The nanobody in this study covered a largely helical surface of the TnpV protein from Mitsuokella multacida, where greasy side chains lie among charged and polar ones. Its CDR3 loop made most of the starting contacts, with help from CDR1, CDR2 and the framework. Every structure and binding outcome described here was computed, not measured.

Target sequence: MKKTSTNKPLYWGTWGNLRAKYLLKNEPKLYYALQAKGKLESYLDGYQEAYTERQDQLVERYEKKFQVYPELRMLNYPLYLSRKMQALQAVRQELTKQIMR

Starting nanobody: QVQLQESGGGTVQPGGSLKLSCSAAPEISRYISFVGWFRQAPGQEREFVAGIELKSGRTYYADSVKGRFTISRDNAMNAVYLQMNSVKAEDTAVYYCAAEVVFIFVSGPELSGYWGQGTQVTVSS

The predicted pose of the binder on its target:
Amino acid sequence: MKKTSTNKPLYWGTWGNLRAKYLLKNEPKLYYALQAKGKLESYLDGYQEAYTERQDQLVERYEKKFQVYPELRMLNYPLYLSRKMQALQAVRQELTKQIMR
Amino acid sequence: QVQLQESGGGTVQPGGSLKLSCSAAPEISRYISFVGWFRQAPGQEREFVAGIELKSGRTYYADSVKGRFTISRDNAMNAVYLQMNSVKAEDTAVYYCAAEVVFIFVSGPELSGYWGQGTQVTVSS
Repeated sequence: MKKTSTNKPLYWGTWGNLRAKYLLKNEPKLYYALQAKGKLESYLDGYQEAYTERQDQLVERYEKKFQVYPELRMLNYPLYLSRKMQALQAVRQELTKQIMR
Repeated sequence: QVQLQESGGGTVQPGGSLKLSCSAAPEISRYISFVGWFRQAPGQEREFVAGIELKSGRTYYADSVKGRFTISRDNAMNAVYLQMNSVKAEDTAVYYCAAEVVFIFVSGPELSGYWGQGTQVTVSS
């Protein structure tokens, strides 16, 4: 699947950029306070790193839930791919919810 | 522009050893979930040789190479290795590394495969 994003410069990565949009809309005082103190970039980079680690944990959990057995790559790749994508979609949905808080 | 690069190929005598390396570009290396080695001899289909899950460290081997080849990783160097021991004439092939890469974008997950250009291994007496 090819993904083309015209809205990218993901300066702070997927999760950092989403957090920045959230702050501007819902917590603008915090956004501008961080910016005024020169802390905005480190805050968003840290957020990106934390959510990347959270992503790894969620991938492990959902791959177990959806029975994404690594052996399926060799034994039944279409089934592997179907289950893997289900797990990844669940991870995406959960991470997106967590960021919006 | 090169996302995966193999090295270490060459000529080796039967019974000898050779170590192949696969390195990934920094922009994908964090997102790799699985690395596999494949090989293709002239006139044959590409076949699986060995693989490693990067999170768990679990390894997989084709029956034809079990006990002779070892796949391993070096997290500090972002590299995966294939140690080839007790090589046979049948091991002569172009060896490819391949990586399964996972990105999770807000718009949806993306699972992509990357392949290196291949490195020639020739076992000759």

Residues are numbered sequentially along each chain, without an antibody numbering scheme. All edits were to the binder, and each design was built on and compared with the best so far, called the reference.

## Design 1: R30Y and I104L

R30 in CDR1 only grazed the target's T52, while I104 in CDR3 packed against its W15, Q55, V91 and R92. The variant's affinity was estimated to be far below that of the starting nanobody. No reliable pose emerged. Leucine's different branching may have fitted poorly, but the two edits could not be separated.

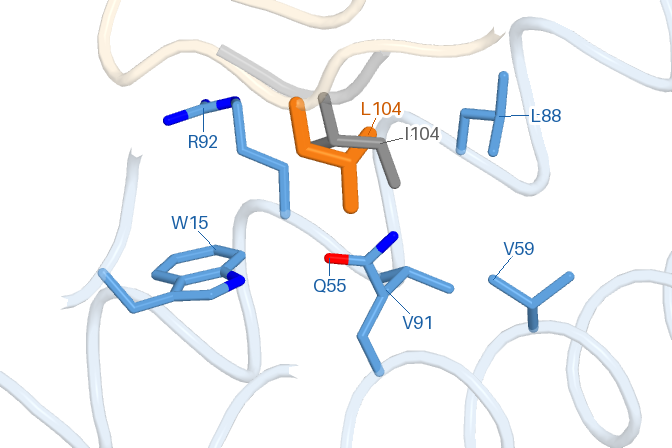
I104L near target W15, Q55, V91 and R92, with the old side chain gray, the new one orange and target residues blue. Throughout, dashed lines are the polar contacts of just the one model drawn; the text counts only contacts that most of the models share.

## Design 2: Y31D and V106D

Y31 in CDR1 had no steady contact. V106 in CDR3 leaned on the target's L18 and made a backbone hydrogen bond to its R92. The edited form was predicted to grip more tightly and became the reference. D106 kept the backbone bond and formed a salt bridge with target K21, a plausible source of the gain, although D31, with no steady partner, may also have contributed.

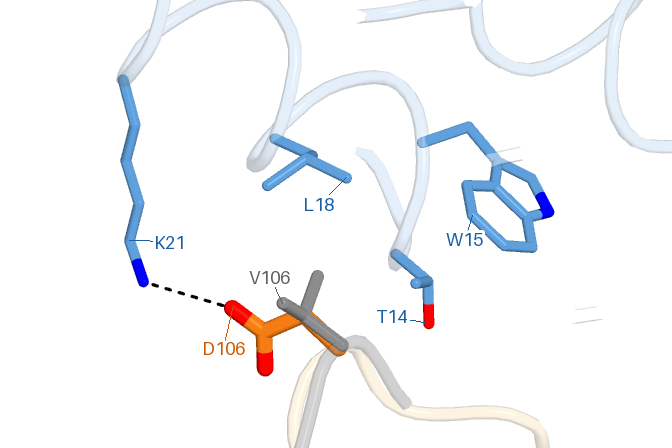
V106D beside target W15, L18 and K21.

## Design 3: Y60P, G108M and P109V

Y60 in CDR2 rested on the target's P70. In CDR3, G108 brushed target Q89 and R92, and P109 packed on M85, L88 and Q89. The computed outcome was a steep decline, with no dependable pose. Adding or removing proline and replacing glycine all alter backbone freedom, so any of these edits could have distorted a loop.

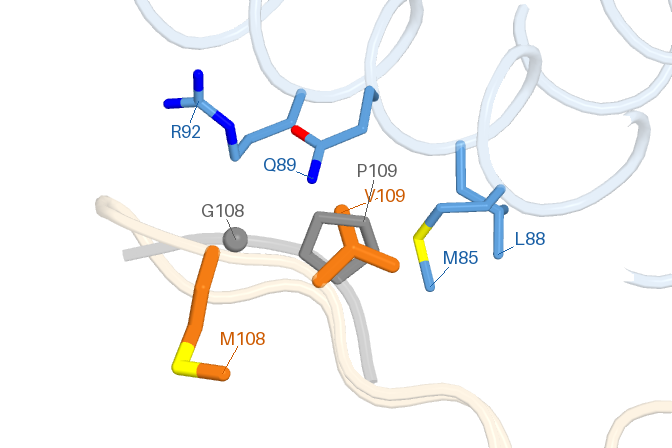
P109V and G108M near target M85, L88, Q89 and R92.

## Design 4: P26I, E53R and R58S

P26 in CDR1 and R58 in CDR2 had no steady contacts, while E53 in CDR2 formed a salt bridge with the target's R73. According to the structural model, these edits increased binding, and all were carried forward.

The pose shifted. R53 packed on target E60 and paired with E63, S58 hydrogen-bonded to E60, and I26 remained without a partner. The binder's F34 and F48 moved onto target P70, and its R46 met M74. CDR2 now seemed well matched to an acidic stretch of helix, though no edit was tested alone.

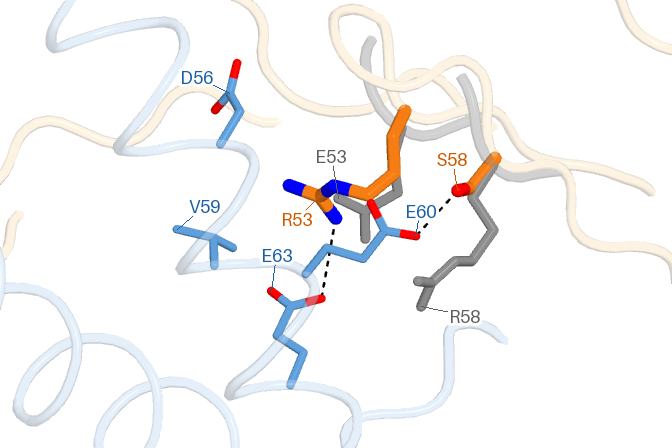
E53R and R58S near target D56, E60 and E63, with the old binder laid onto the new pose.

## Design 5: R30L, A98T and P109E

R30 had no steady contact in this reference, A98 in CDR3 skimmed the target's R73, and P109 packed on its M85 and L88. Here the edits lowered predicted binding. T98 hydrogen-bonded to R73, E109 packed on L88 and Q89 and paired with R92, and L30 found no partner. These contacts did not explain the loss, although burying polar groups can cost more than their new bonds repay.

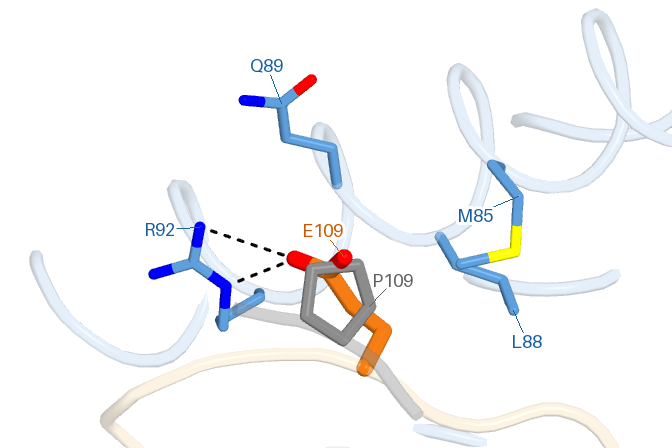
P109E among target M85, L88, Q89 and R92.

## Design 6: R53E, I104L and F105Y

R53 engaged the target's E60 and E63. I104 packed among target W15, Q55, V91 and R92, with a backbone bond to T14, and its neighbor F105 made a backbone bond to R92. Estimated affinity fell far below the reference's, and no pose could be trusted. Glutamate at 53 may have been repelled by the acidic helix, but I104L was again a suspect, and F105Y could not be cleared.

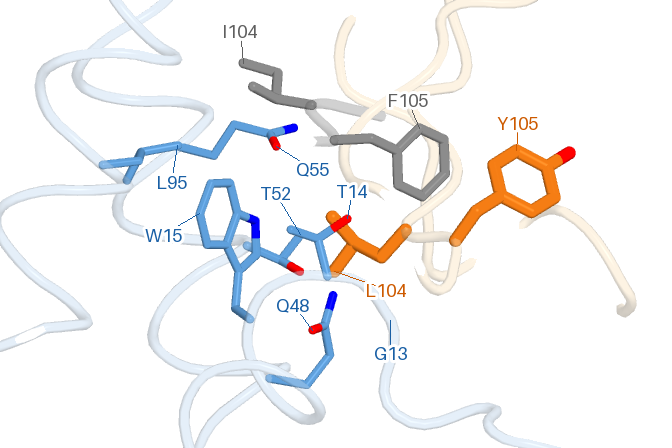
I104L and F105Y near target T14, W15, Q55 and L95, with the variant laid onto the earlier pose.

## Design 7: S56N

S56 in CDR2 hydrogen-bonded to the target's E60. The S56N form was modelled as gripping less tightly. Asparagine hardly reached E60, suggesting that serine's short hydroxyl had a geometry the longer amide could not reproduce.

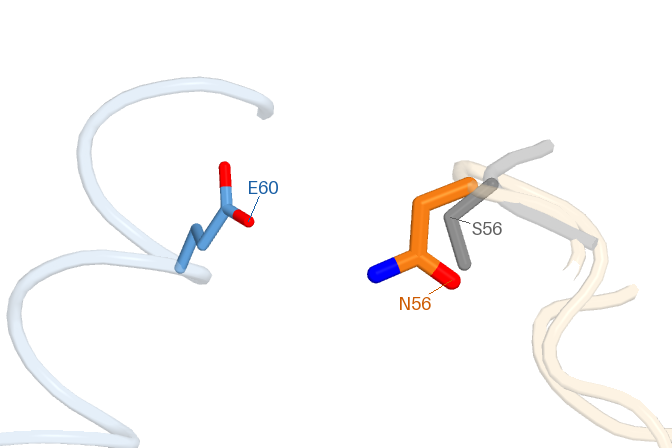
S56N beside target E60, with the old binder laid onto the new pose.

## Design 8: I104K

This edit changed only the isoleucine nestled among the target's W15, Q55, V91 and R92. The result was a large drop in predicted binding, with no credible pose. Lysine would have brought a positive charge into a mostly greasy pocket beside an arginine, which probably made it costly to bury.

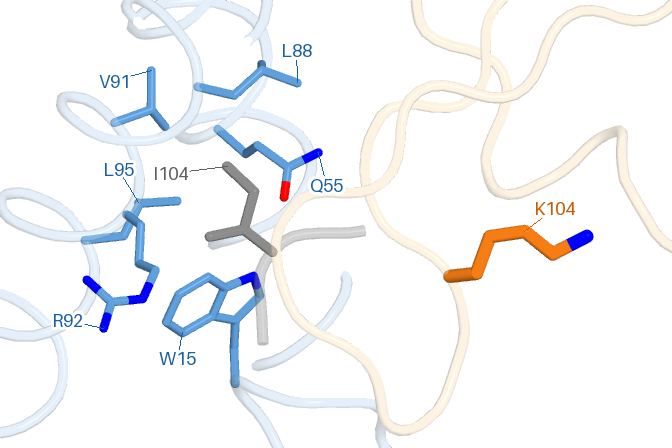
I104K near target W15, V91, R92 and L95, with the variant laid onto the earlier pose.

## Design 9: V102Y and G108A

V102 in CDR3 packed on the target's L88 and made a backbone bond to its Q55, while G108 lightly touched R92. In the model, binding decreased sharply. Y102 lay against target T52, Q55 and D56, hydrogen-bonding to the last, and A108 still only brushed R92. Meanwhile the binder's I104 lost its packing on Q55 and V91, and its E100 lost a salt bridge to R73. The bulky tyrosine may have pushed the loop out of its seat.

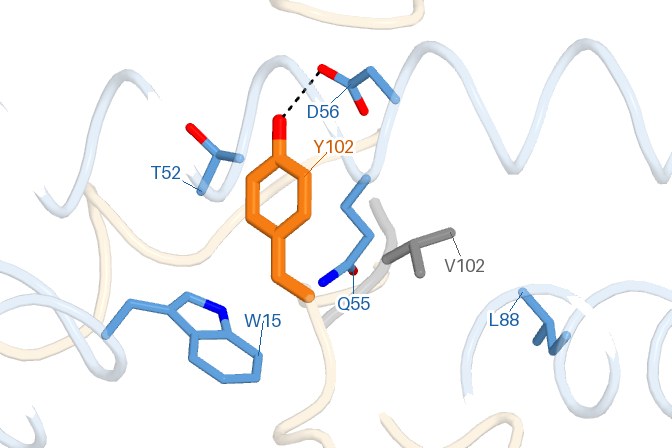
V102Y among target T52, Q55, D56 and L88.

## Design 10: F34N, R53A and S107N

F34 in CDR1 packed on the target's P70, R53 engaged its E60 and E63, and S107 in CDR3 grazed its R92. Here computed binding fell heavily. N34 merely brushed target K84, and neither A53 nor N107 kept a steady contact. Losing aromatic packing and a salt bridge together was the likely cause.

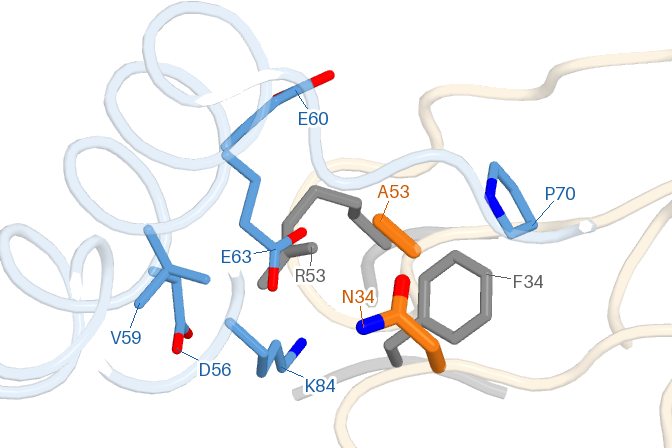
R53A and F34N with target E60, E63, P70 and K84.

## Design 11: K55F

K55 in CDR2 lay against the target's E53 and D56. The variant's affinity was estimated to be lower than the reference's. Phenylalanine kept only the D56 contact, and its uncharged ring presumably suited this acidic surface less well.

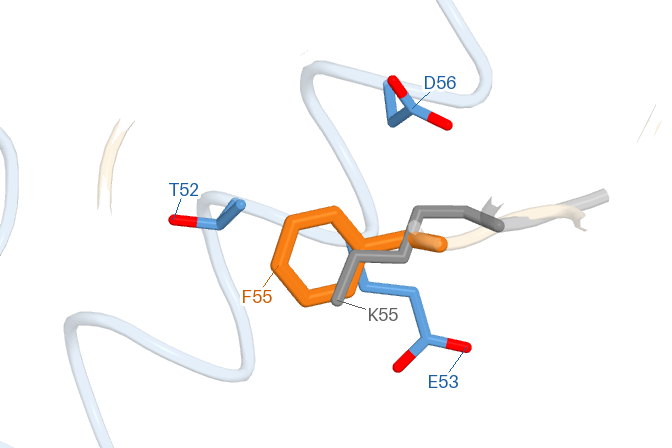
K55F beside target T52, E53 and D56.

## Design 12: Y60L and S107I

Y60 packed on the target's P70, and S107 had only a glancing contact with its R92. This form was expected to grip far less tightly, and it had no convincing pose. As in design 3, tyrosine's ring may have been missed, since aromatics stack well on proline, but neither design isolated that edit.

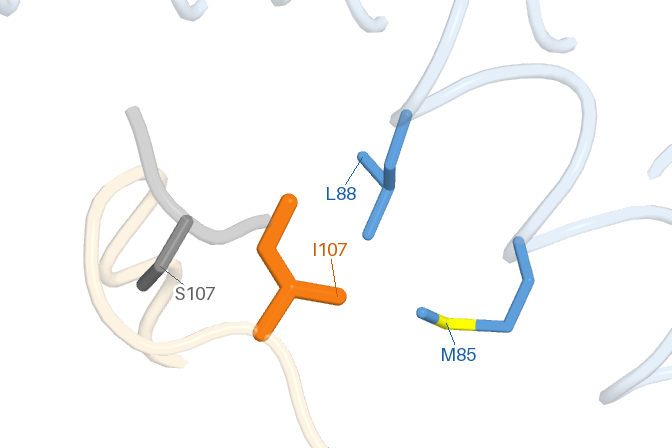
S107I near target M85 and L88, with the variant laid onto the earlier pose.

## Design 13: P109M

P109 sat against the target's M85 and L88. Replacing it brought a predicted improvement and a new reference. M109 packed on target L88 and Q89, while the binder's I104 gained a backbone bond to Y51 and its D106 reached T96. A long, flexible, uncharged side chain may have let CDR3 settle more closely along the helix.

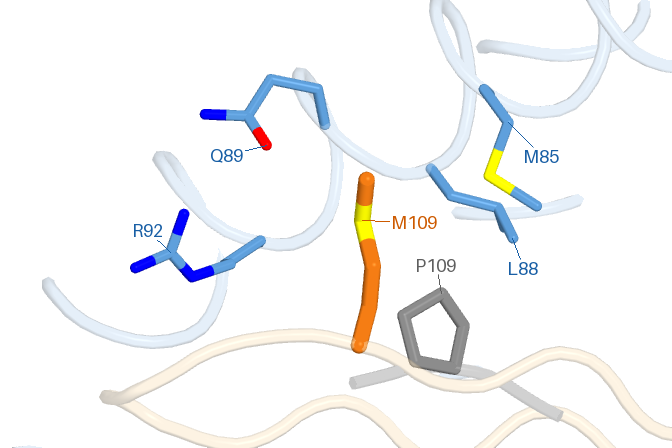
P109M against target M85, L88, Q89 and R92.

## Design 14: R30N and I104F

In this reference, R30 packed on the target's W12, formed salt bridges with D45 and E49, and made a backbone bond to Q48. I104 packed on target Q55, V91, R92 and L95, with backbone bonds to Y51 and Q55. According to the model, the pair decreased binding.

N30 had no steady contact, and the binder's D31 lost hydrogen bonds to target T14 and Q48. F104 stayed in the pocket, touching W15 and L88 as well, but lost L95 and traded its backbone bonds for one to T14. The detached CDR1 may therefore have mattered as much as the larger ring.

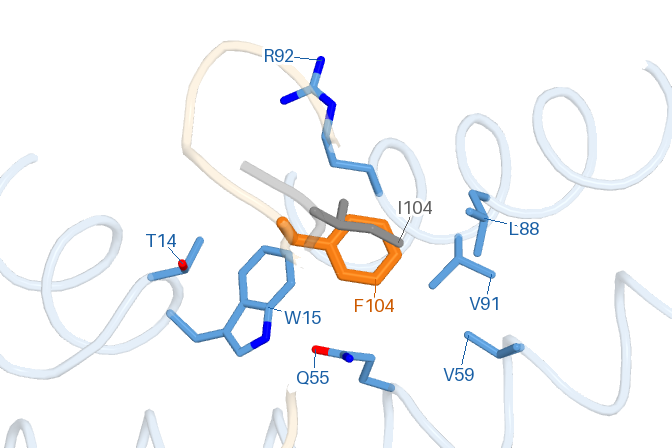
I104F among target W15, Q55, L88, V91 and R92, with the old binder laid onto the new pose.

## Design 15: S58M and L111Q

S58 hydrogen-bonded to the target's E60, and L111 in CDR3 packed on its K84 and M85. Here predicted binding dropped steeply. M58 touched E60 without a hydrogen bond, and Q111 kept only K84. A greasy residue now faced an acid and a polar one had left a greasy contact, and either could have hurt.

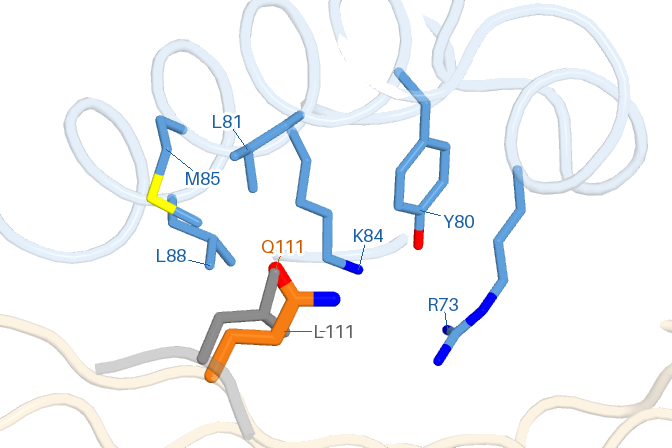
L111Q near target L81, K84, M85 and L88.

## Design 16: S56P

This edit again replaced the serine bonded to the target's E60. Affinity was estimated to be much lower than the reference's. P56 only packed on E60, while the binder's R53 lost a salt bridge to D56 and its D106 left T96. Like asparagine, proline gave up the hydrogen bond, and its rigid ring may also have bent CDR2.

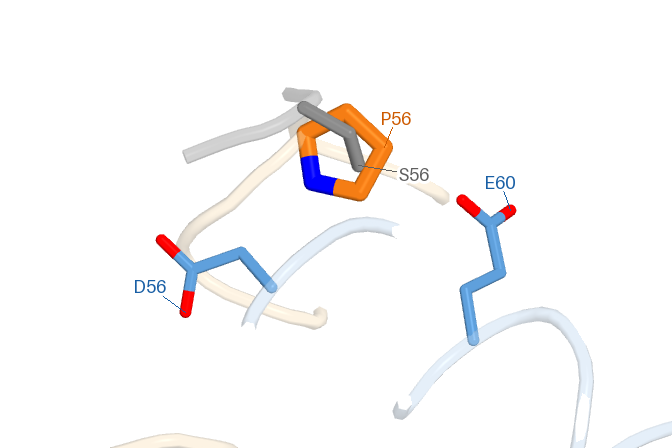
S56P beside target D56 and E60.

## Design 17: F103L

F103 in CDR3 packed on the target's T14 and W15. The F103L form was predicted to grip more tightly and was kept. Leucine preserved both contacts, while the binder's R30 gained packing on target Q48 and a hydrogen bond to the backbone of Y11. The smaller side chain may have given CDR1 room to approach.

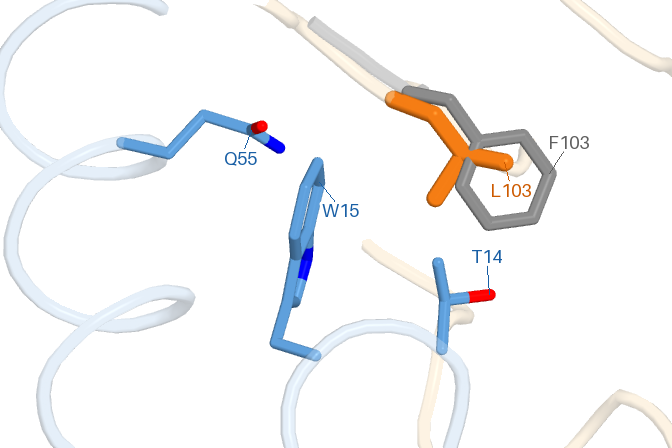
F103L beside target T14, W15 and Q55.

## What the target wants

Design 17 was the best overall, with a confidently modelled interface and far better predicted binding than the start. It carried P26I, Y31D, E53R, R58S, F103L, V106D and P109M.

Final nanobody: QVQLQESGGGTVQPGGSLKLSCSAAIEISRDISFVGWFRQAPGQEREFVAGIRLKSGSTYYADSVKGRFTISRDNAMNAVYLQMNSVKAEDTAVYYCAAEVVLIFDSGMELSGYWGQGTQVTVSS

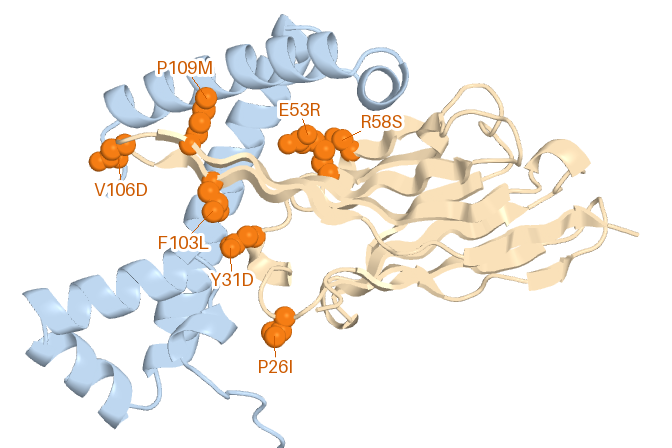
The final complex, with the target pale blue, the binder pale orange and side chains that differ from the start as orange spheres.

The predictions favor a nonpolar CDR3 core, with I104 against the target's V91, R92 and L95, L103 on W15, V102 and M109 on L88, and L111 on K84. Single edits supported leucine at 103 and methionine at 109, and argued strongly against lysine at 104.

Along the target's acidic helix, they favor positive charges at binder positions 30, 53 and 55, facing D45, E49, D56 and E63, with serines at 56 and 58 bonding to E60. The evidence was most direct for K55 and S56. The binder's D31 bonded to target T14 and Q48, and its aromatic F34, F48 and Y60 covered P70, though none was tested alone.

The models suggest avoiding charge in the pocket around 104, replacement of the serine at 56 and loss of positive charge from CDR2. With less certainty, they also discourage bulk at 102 and removal of the rings over the target's P70.